Scientist: What surface of the target does this binder cover?

Colleague: It covers a patch of loops and neighboring helices on a TlpA family protein disulfide reductase from Bacteroidota. The structures and binding outcomes here are all computed predictions, not measurements.

Scientist: The target sequence is: MENTQEQNTIKAPELRVEQWIDANGNKLEQPIKLSDYEGKYKIIYCFQHWCPGCHSVGLPSLKKLVDAFEGNDKIAFLGVQTVFEGAHANTYDKILETQKKYGLKIPFGHDPGKGQSTIMQDYRTGGTPWFIFIDKENNVVFADFHINVDGTIKYFKEAAK

The starting design, an 86-residue minibinder, is: GFEEALEYFRREYGDNLEEMEELMAEYYRKAYGDEDATAEDIENLSDEELLEFAEKAAEYKAKNRSKEEGKNFYLIVLLYIALRNE

This is the structural model for those sequences.
Amino acid sequence: MENTQEQNTIKAPELRVEQWIDANGNKLEQPIKLSDYEGKYKIIYCFQHWCPGCHSVGLPSLKKLVDAFEGNDKIAFLGVQTVFEGAHANTYDKILETQKKYGLKIPFGHDPGKGQSTIMQDYRTGGTPWFIFIDKENNVVFADFHINVDGTIKYFKEAAK
Amino acid sequence: GFEEALEYFRREYGDNLEEMEELMAEYYRKAYGDEDATAEDIENLSDEELLEFAEKAAEYKAKNRSKEEGKNFYLIVLLYIALRNE
């Protein structure tokens, strides 16, 4: 029982992020929910605009992943500014700025919560940069500060055929 | 690495370090329990005082967030020191 996949797999909490822009930078009238991506793999990237590792490592890594799966409708990507500090610098407008800067044609969310990001609370993230992989059955199967970009691409090229 | 982060921070904050100072003031208030600390107080710290602050704030973040967040904050203070001394 201790080594079963059920013990190491949790159901992905539904998103409570209220402010979103779409892949083209337009404000969304309705918040994005995980149910919008039912049956797909989902990768959520958590950042804060002030965060140095988010820009030097995380966002370039995300860009490589997104580019590798352009046109693949079986995997979805979301960027979310998960604010837990520096609210004066990690502002809503920074999600459009970041989307444009890295050429990431994916939705971006702004998640200040009420002093702490709702994703940080619900997914128990360690900070930023943070990657969350969610499988087609809506289970969280990976969560960490670091990813192996090439290994991730190789894995999902097979899994999301 | 450090050099890539420094280039990024120089581009983003090099013309106005006050944003970095305000973030550091936020953690100065938390780590020392000094509700009155400001960005100006950070600006006035010596490099040696900034290193002491970096250690205390990293310990605070390691306890309250994660070891990785503590290391990241220490890096931010080192980047600030490097930029203000250019």

With that as the baseline, what does the binder change Glu86Gln do?

Colleague: It is predicted to be harmless but brings no gain, so the baseline stays. This residue ends the binder chain and makes no lasting contact with the target as either glutamate or glutamine.

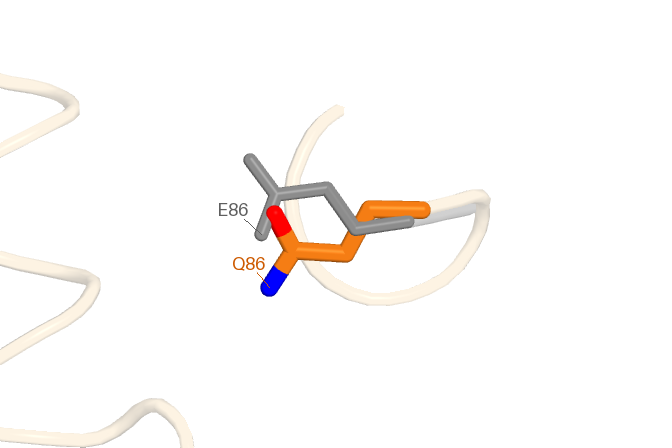
Glu86Gln is shown with the old side chain in gray and the new in orange; target residues, blue in close-ups, are too distant to appear here. Each close-up shows one of several predicted models, with close polar atoms joined by dashes; some don't hold up in repeat predictions, and the text doesn't count them.

Scientist: What about Tyr27Lys, in the binder's second helix?

Colleague: Predicted binding is weaker. Tyr27 lies against target Glu85 and hydrogen bonds to it. Lysine might seem a natural partner for that carboxylate, but the mutant has no reliable placement on the target, so its contacts are unknown.

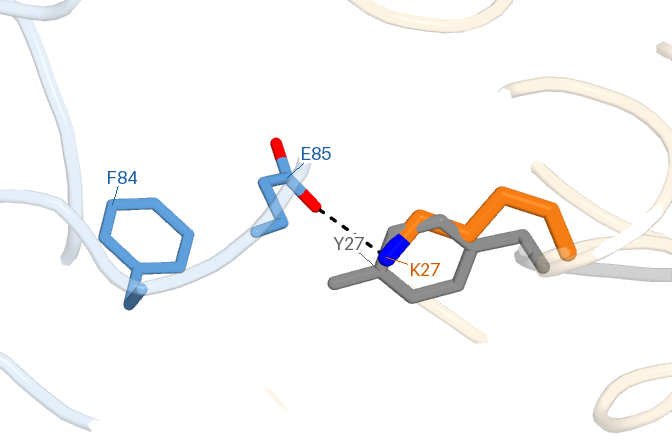
Tyr27Lys is shown beside target Phe84 and Glu85.

Scientist: And Tyr27Arg?

Colleague: The calculation disfavors it too, and again the binding arrangement is uncertain. A long, positive side chain is apparently a poor substitute for the tyrosine's contact with target Glu85, despite the opposite charges.

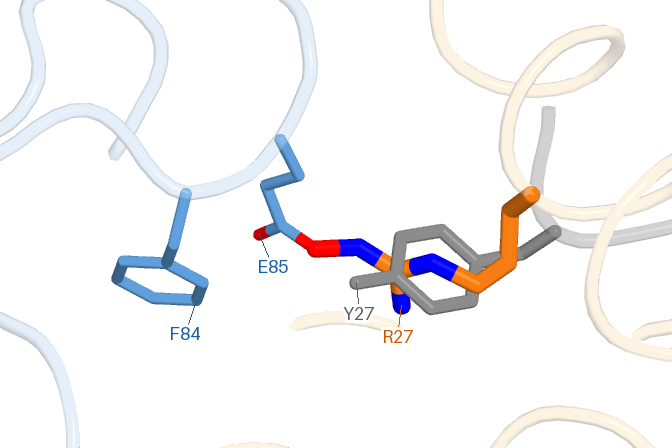
Tyr27Arg appears with target Phe84 and Glu85.

Scientist: How does the neighboring change Glu26Lys fare?

Colleague: It is predicted to destabilize the complex. Binder Glu26 rests on target Glu85 and hydrogen bonds to the backbone of Gly86. Lysine cannot accept a hydrogen bond as glutamate does, which may explain the loss, though the mutant's geometry is too uncertain to tell.

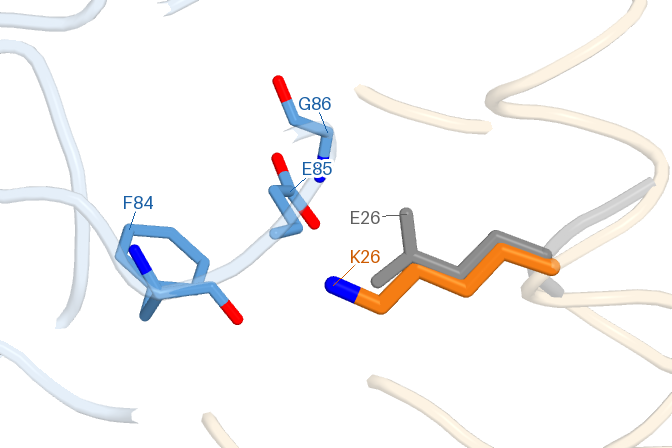
Glu26Lys, overlaid on the baseline's pose, is shown with target Phe84, Glu85 and Gly86.

Scientist: What happens with Glu68Gly, in the fifth helix?

Colleague: That mutant is inferior by the score. Glu68 touches target Phe145 and hydrogen bonds to His146, while the glycine version cannot be placed with confidence. Glycine removes the side chain and tends to loosen helices, and either effect could matter.

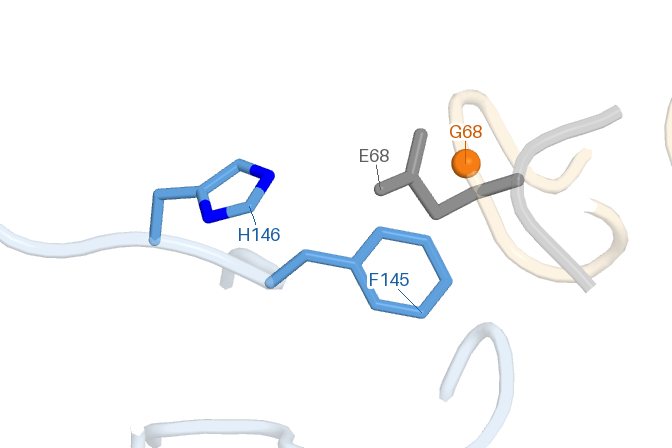
Glu68Gly is shown near target Phe145 and His146.

Scientist: What if Tyr8Phe and Phe73Ala are made together?

Colleague: The pair is predicted to stabilize the complex and becomes the baseline. In the first helix, Tyr8 both packs against target His55 and hydrogen bonds to it; phenylalanine keeps the packing without the hydroxyl. Position 73, in the fifth helix, has no consistent target contact before or after. These contacts don't explain the gain, and neither change can be credited alone.

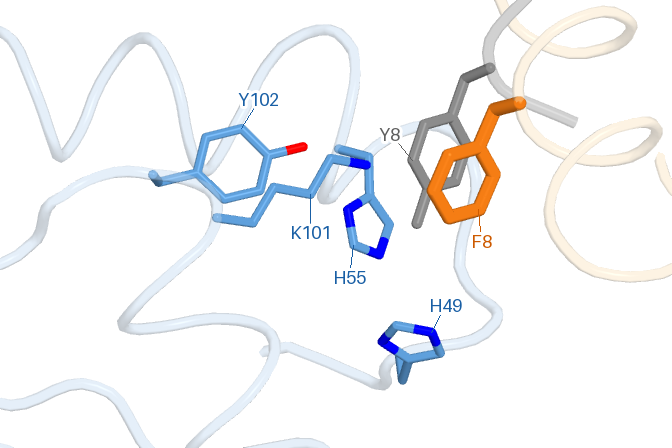
Tyr8Phe is shown among target His49, His55, Lys101 and Tyr102.

Scientist: On that baseline, what does Glu12Phe do?

Colleague: It is predicted to be harmful. Glu12, in the binder's first helix, sits near the like charge of target Glu97. Phenylalanine removes that pairing and leans on target His49, which sounds attractive, so the contacts leave this result unexplained.

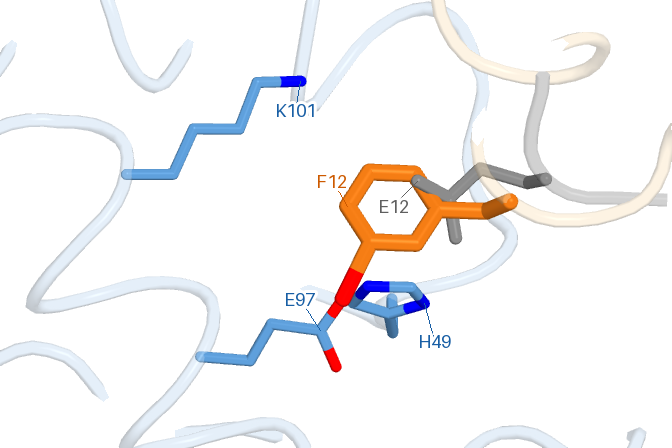
Glu12Phe appears with target His49, Glu97 and Lys101.

Scientist: And Glu69Phe, in the fifth helix?

Colleague: Predicted binding is far weaker. Glu69 fits against target Phe84 and Gly127 and hydrogen bonds to the backbone of Thr128, although target Glu85 is close by. The mutant has no dependable bound arrangement. A bulky ring cannot make that hydrogen bond and may fit badly so near the target's backbone.

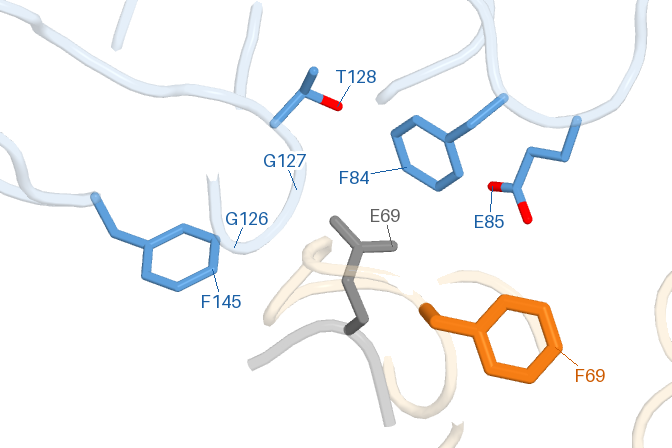
Glu69Phe, overlaid on the baseline's pose, is shown with target residues including Phe84, Glu85, Gly127 and Thr128.

Scientist: How does Glu12Gln compare with the baseline?

Colleague: It is disfavored by the calculation. Glutamine keeps roughly the glutamate's shape, drops the charge near target Glu97 and touches His49. Since both neutral replacements lose ground, the charge may be useful. Glu12 forms a salt bridge with target Lys101 in the starting design, but that bridge is not evident in this baseline, so the explanation is tentative.

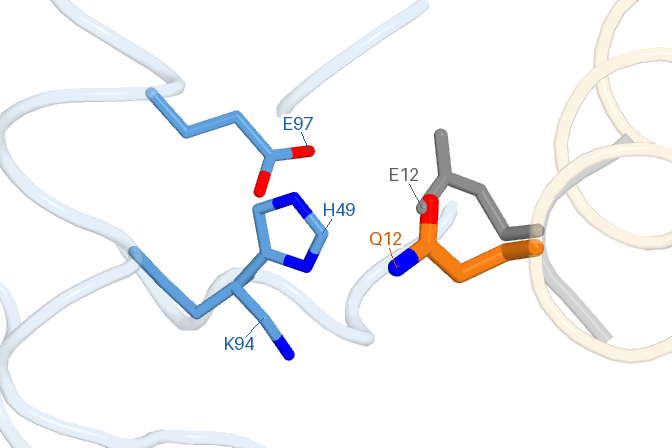
Glu12Gln is shown with target His49, Lys94 and Glu97.

Scientist: What comes of Ala5Leu, in the first helix?

Colleague: This mutant is superior by the score, and the change is carried forward. Alanine only grazes target Pro52, whereas leucine reaches both Pro52 and Ser56, plausibly filling spare room. Elsewhere, binder Glu68 gains packing against target His146, and binder Asn72 gains contact with Pro52 and a hydrogen bond to the Gly53 backbone. Binder Phe9 loses its contact with Pro52.

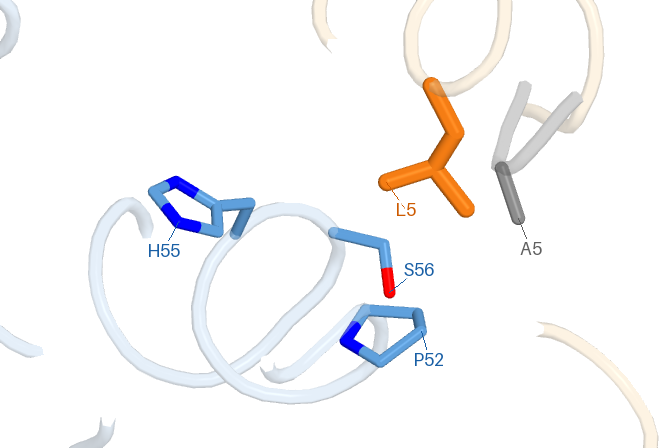
Ala5Leu is shown beside target Pro52, His55 and Ser56.

Scientist: What about Ile76Phe, in the fifth helix?

Colleague: Predicted binding is stronger, making this the new baseline. Both side chains lie against target Trp50 and Pro52, but a broad aromatic face may cover those rings better than branched isoleucine does. Binder Phe9 also regains Pro52, and binder Asn72 now touches Trp50.

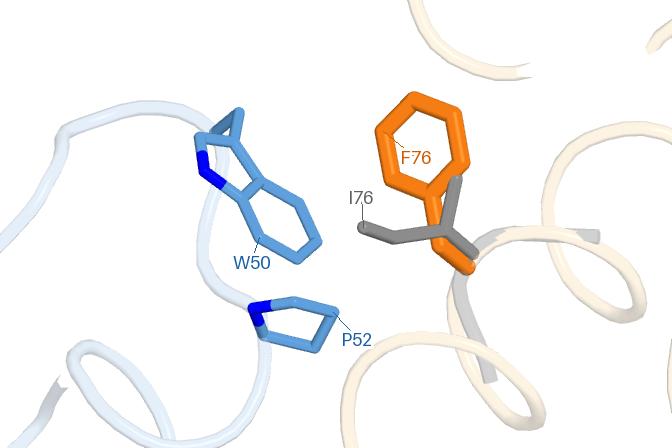
Ile76Phe appears with target Trp50 and Pro52.

Scientist: And Glu19Thr, in the second helix?

Colleague: The score is about level, so Glu19 stays. Both versions make a backbone hydrogen bond to target His88, which needs no particular side chain. Threonine adds contact with target Ala89, to no evident advantage.

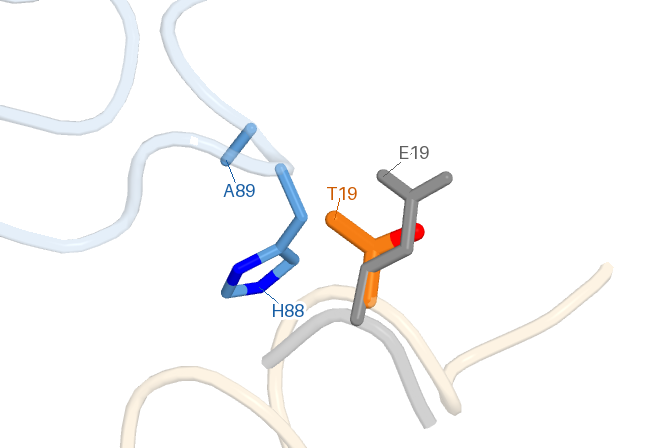
Glu19Thr is shown near target His88 and Ala89.

Scientist: What does Ala73Phe do, restoring the starting residue?

Colleague: It is predicted to be helpful and joins the baseline. Alanine scarcely reaches target Trp50, while phenylalanine settles against it. That seems to outweigh the contacts lost by binder Tyr27 with Trp50, and by binder Asn72 with Trp50 and Pro52. It hints that Tyr8Phe drove the earlier paired gain, but the surroundings have changed: Phe73 has no lasting target contact in the starting design.

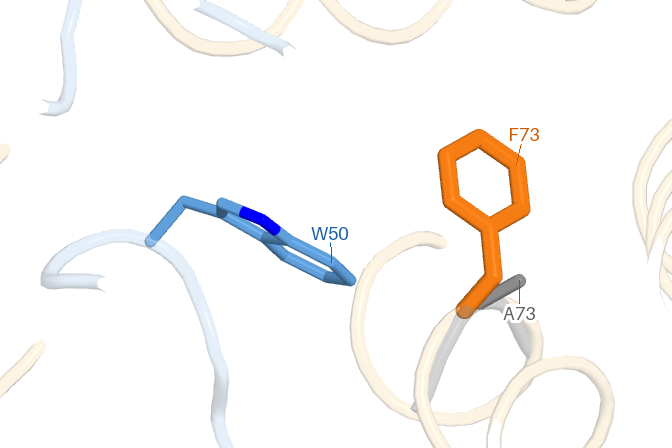
Ala73Phe is shown beside target Trp50.

Scientist: How does Glu22Leu fare, in the second helix?

Colleague: Predicted binding is essentially unchanged, and the change is not kept. Either residue rests against target His88, so the charge seems dispensable there. Meanwhile binder Arg65 picks up target Phe84, and binder Glu69 trades Phe84 for Phe145.

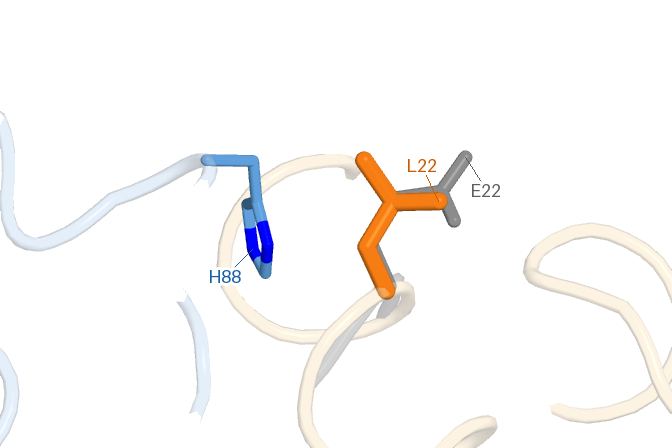
Glu22Leu appears with target His88.

Scientist: What happens with Glu69Gln?

Colleague: It is predicted to destabilize the complex greatly. Glutamine keeps the contact with target Gly127 and the hydrogen bond to the Thr128 backbone, swaps Phe84 for Phe145, and removes the like charge near Glu85. Those shifts hardly account for so large a loss. Taken with the phenylalanine mutant, the result suggests that the carboxylate itself matters, perhaps as a stronger hydrogen bond acceptor.

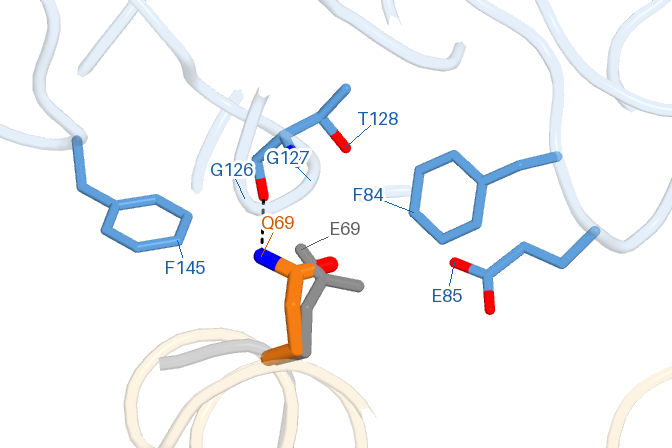
Glu69Gln is shown with target residues including Phe84, Gly127, Thr128 and Phe145.

Scientist: And Phe9Pro, in the first helix?

Colleague: The calculation disfavors it. Phe9 contacts target Pro52, while proline holds no regular contact, and binder Leu5 also loses Pro52 and Ser56. Proline lacks a backbone amide hydrogen and may distort the helix. Binder Glu19 gains contact with target Ala89 and a salt bridge with Lys94, evidently too little to compensate.

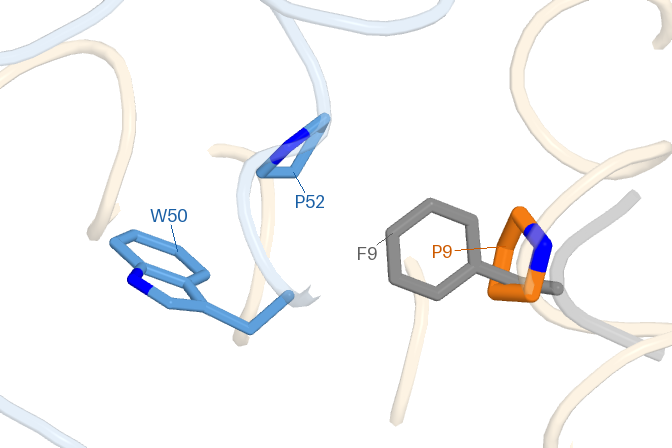
Phe9Pro is shown near target Trp50 and Pro52.

Scientist: What about Tyr27Asn?

Colleague: It is predicted to be harmless, though no better, so tyrosine stays. Asparagine keeps the hydrogen bond to target Glu85 without the ring's packing. Binder Glu26 now lies near the like charge of Glu85, and binder Phe73 loses contact with Trp50. Set beside lysine and arginine, this suggests that position 27 suits a neutral hydrogen bond donor and need not be aromatic.

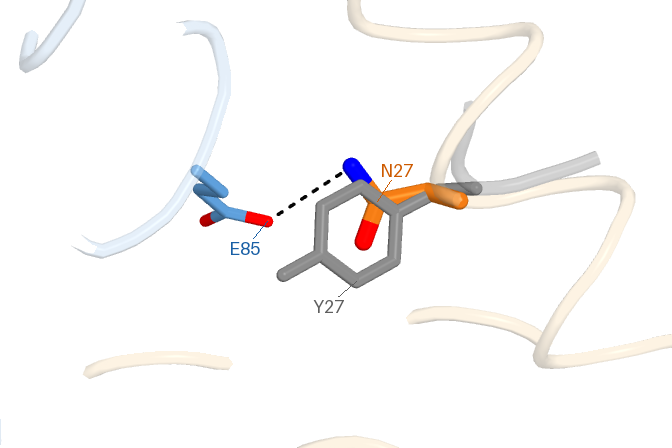
Tyr27Asn appears with target Glu85.

Scientist: Which design comes out best overall?

Colleague: The one carrying Ala5Leu, Tyr8Phe and Ile76Phe, with Phe73 restored. It is far superior to the start by the score, and its interface is predicted with confidence. Its sequence is: GFEELLEFFRREYGDNLEEMEELMAEYYRKAYGDEDATAEDIENLSDEELLEFAEKAAEYKAKNRSKEEGKNFYLFVLLYIALRNE

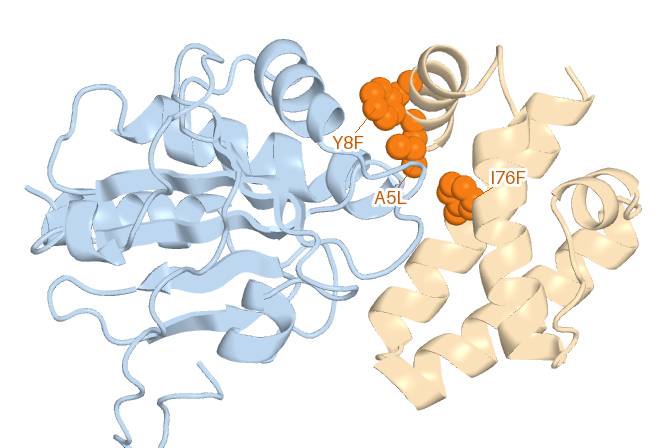
The whole final complex is shown with the target in pale blue, the binder in pale orange and side chains that differ from the start as orange spheres.

Scientist: So what does this target want from a binder?

Colleague: The predictions favor generous hydrophobic coverage of target Trp50 and Pro52. On the binder, that means leucine at 5 and phenylalanine at 9, 73 and 76. Binder Leu75 and Leu79 also touch Pro52, though neither is varied here. Binder Phe8 lies against target His55 and Lys101, but its benefit is never isolated.

Around that patch, the predictions favor particular polar residues on the binder. Glu69, bonded to the backbone of target Thr128, is the most sensitive of those tried. Glutamate is also preferred over the replacements tried at 12, 26 and 68, and position 27 suits a neutral donor facing target Glu85. Binder positions 19, 22 and 86 each tolerate the one substitution examined.

The calculations argue against positive side chains at binder positions 26 and 27, proline at 9 and glycine at 68. They also argue against neutralizing Glu12 or Glu69 merely because a target glutamate lies nearby.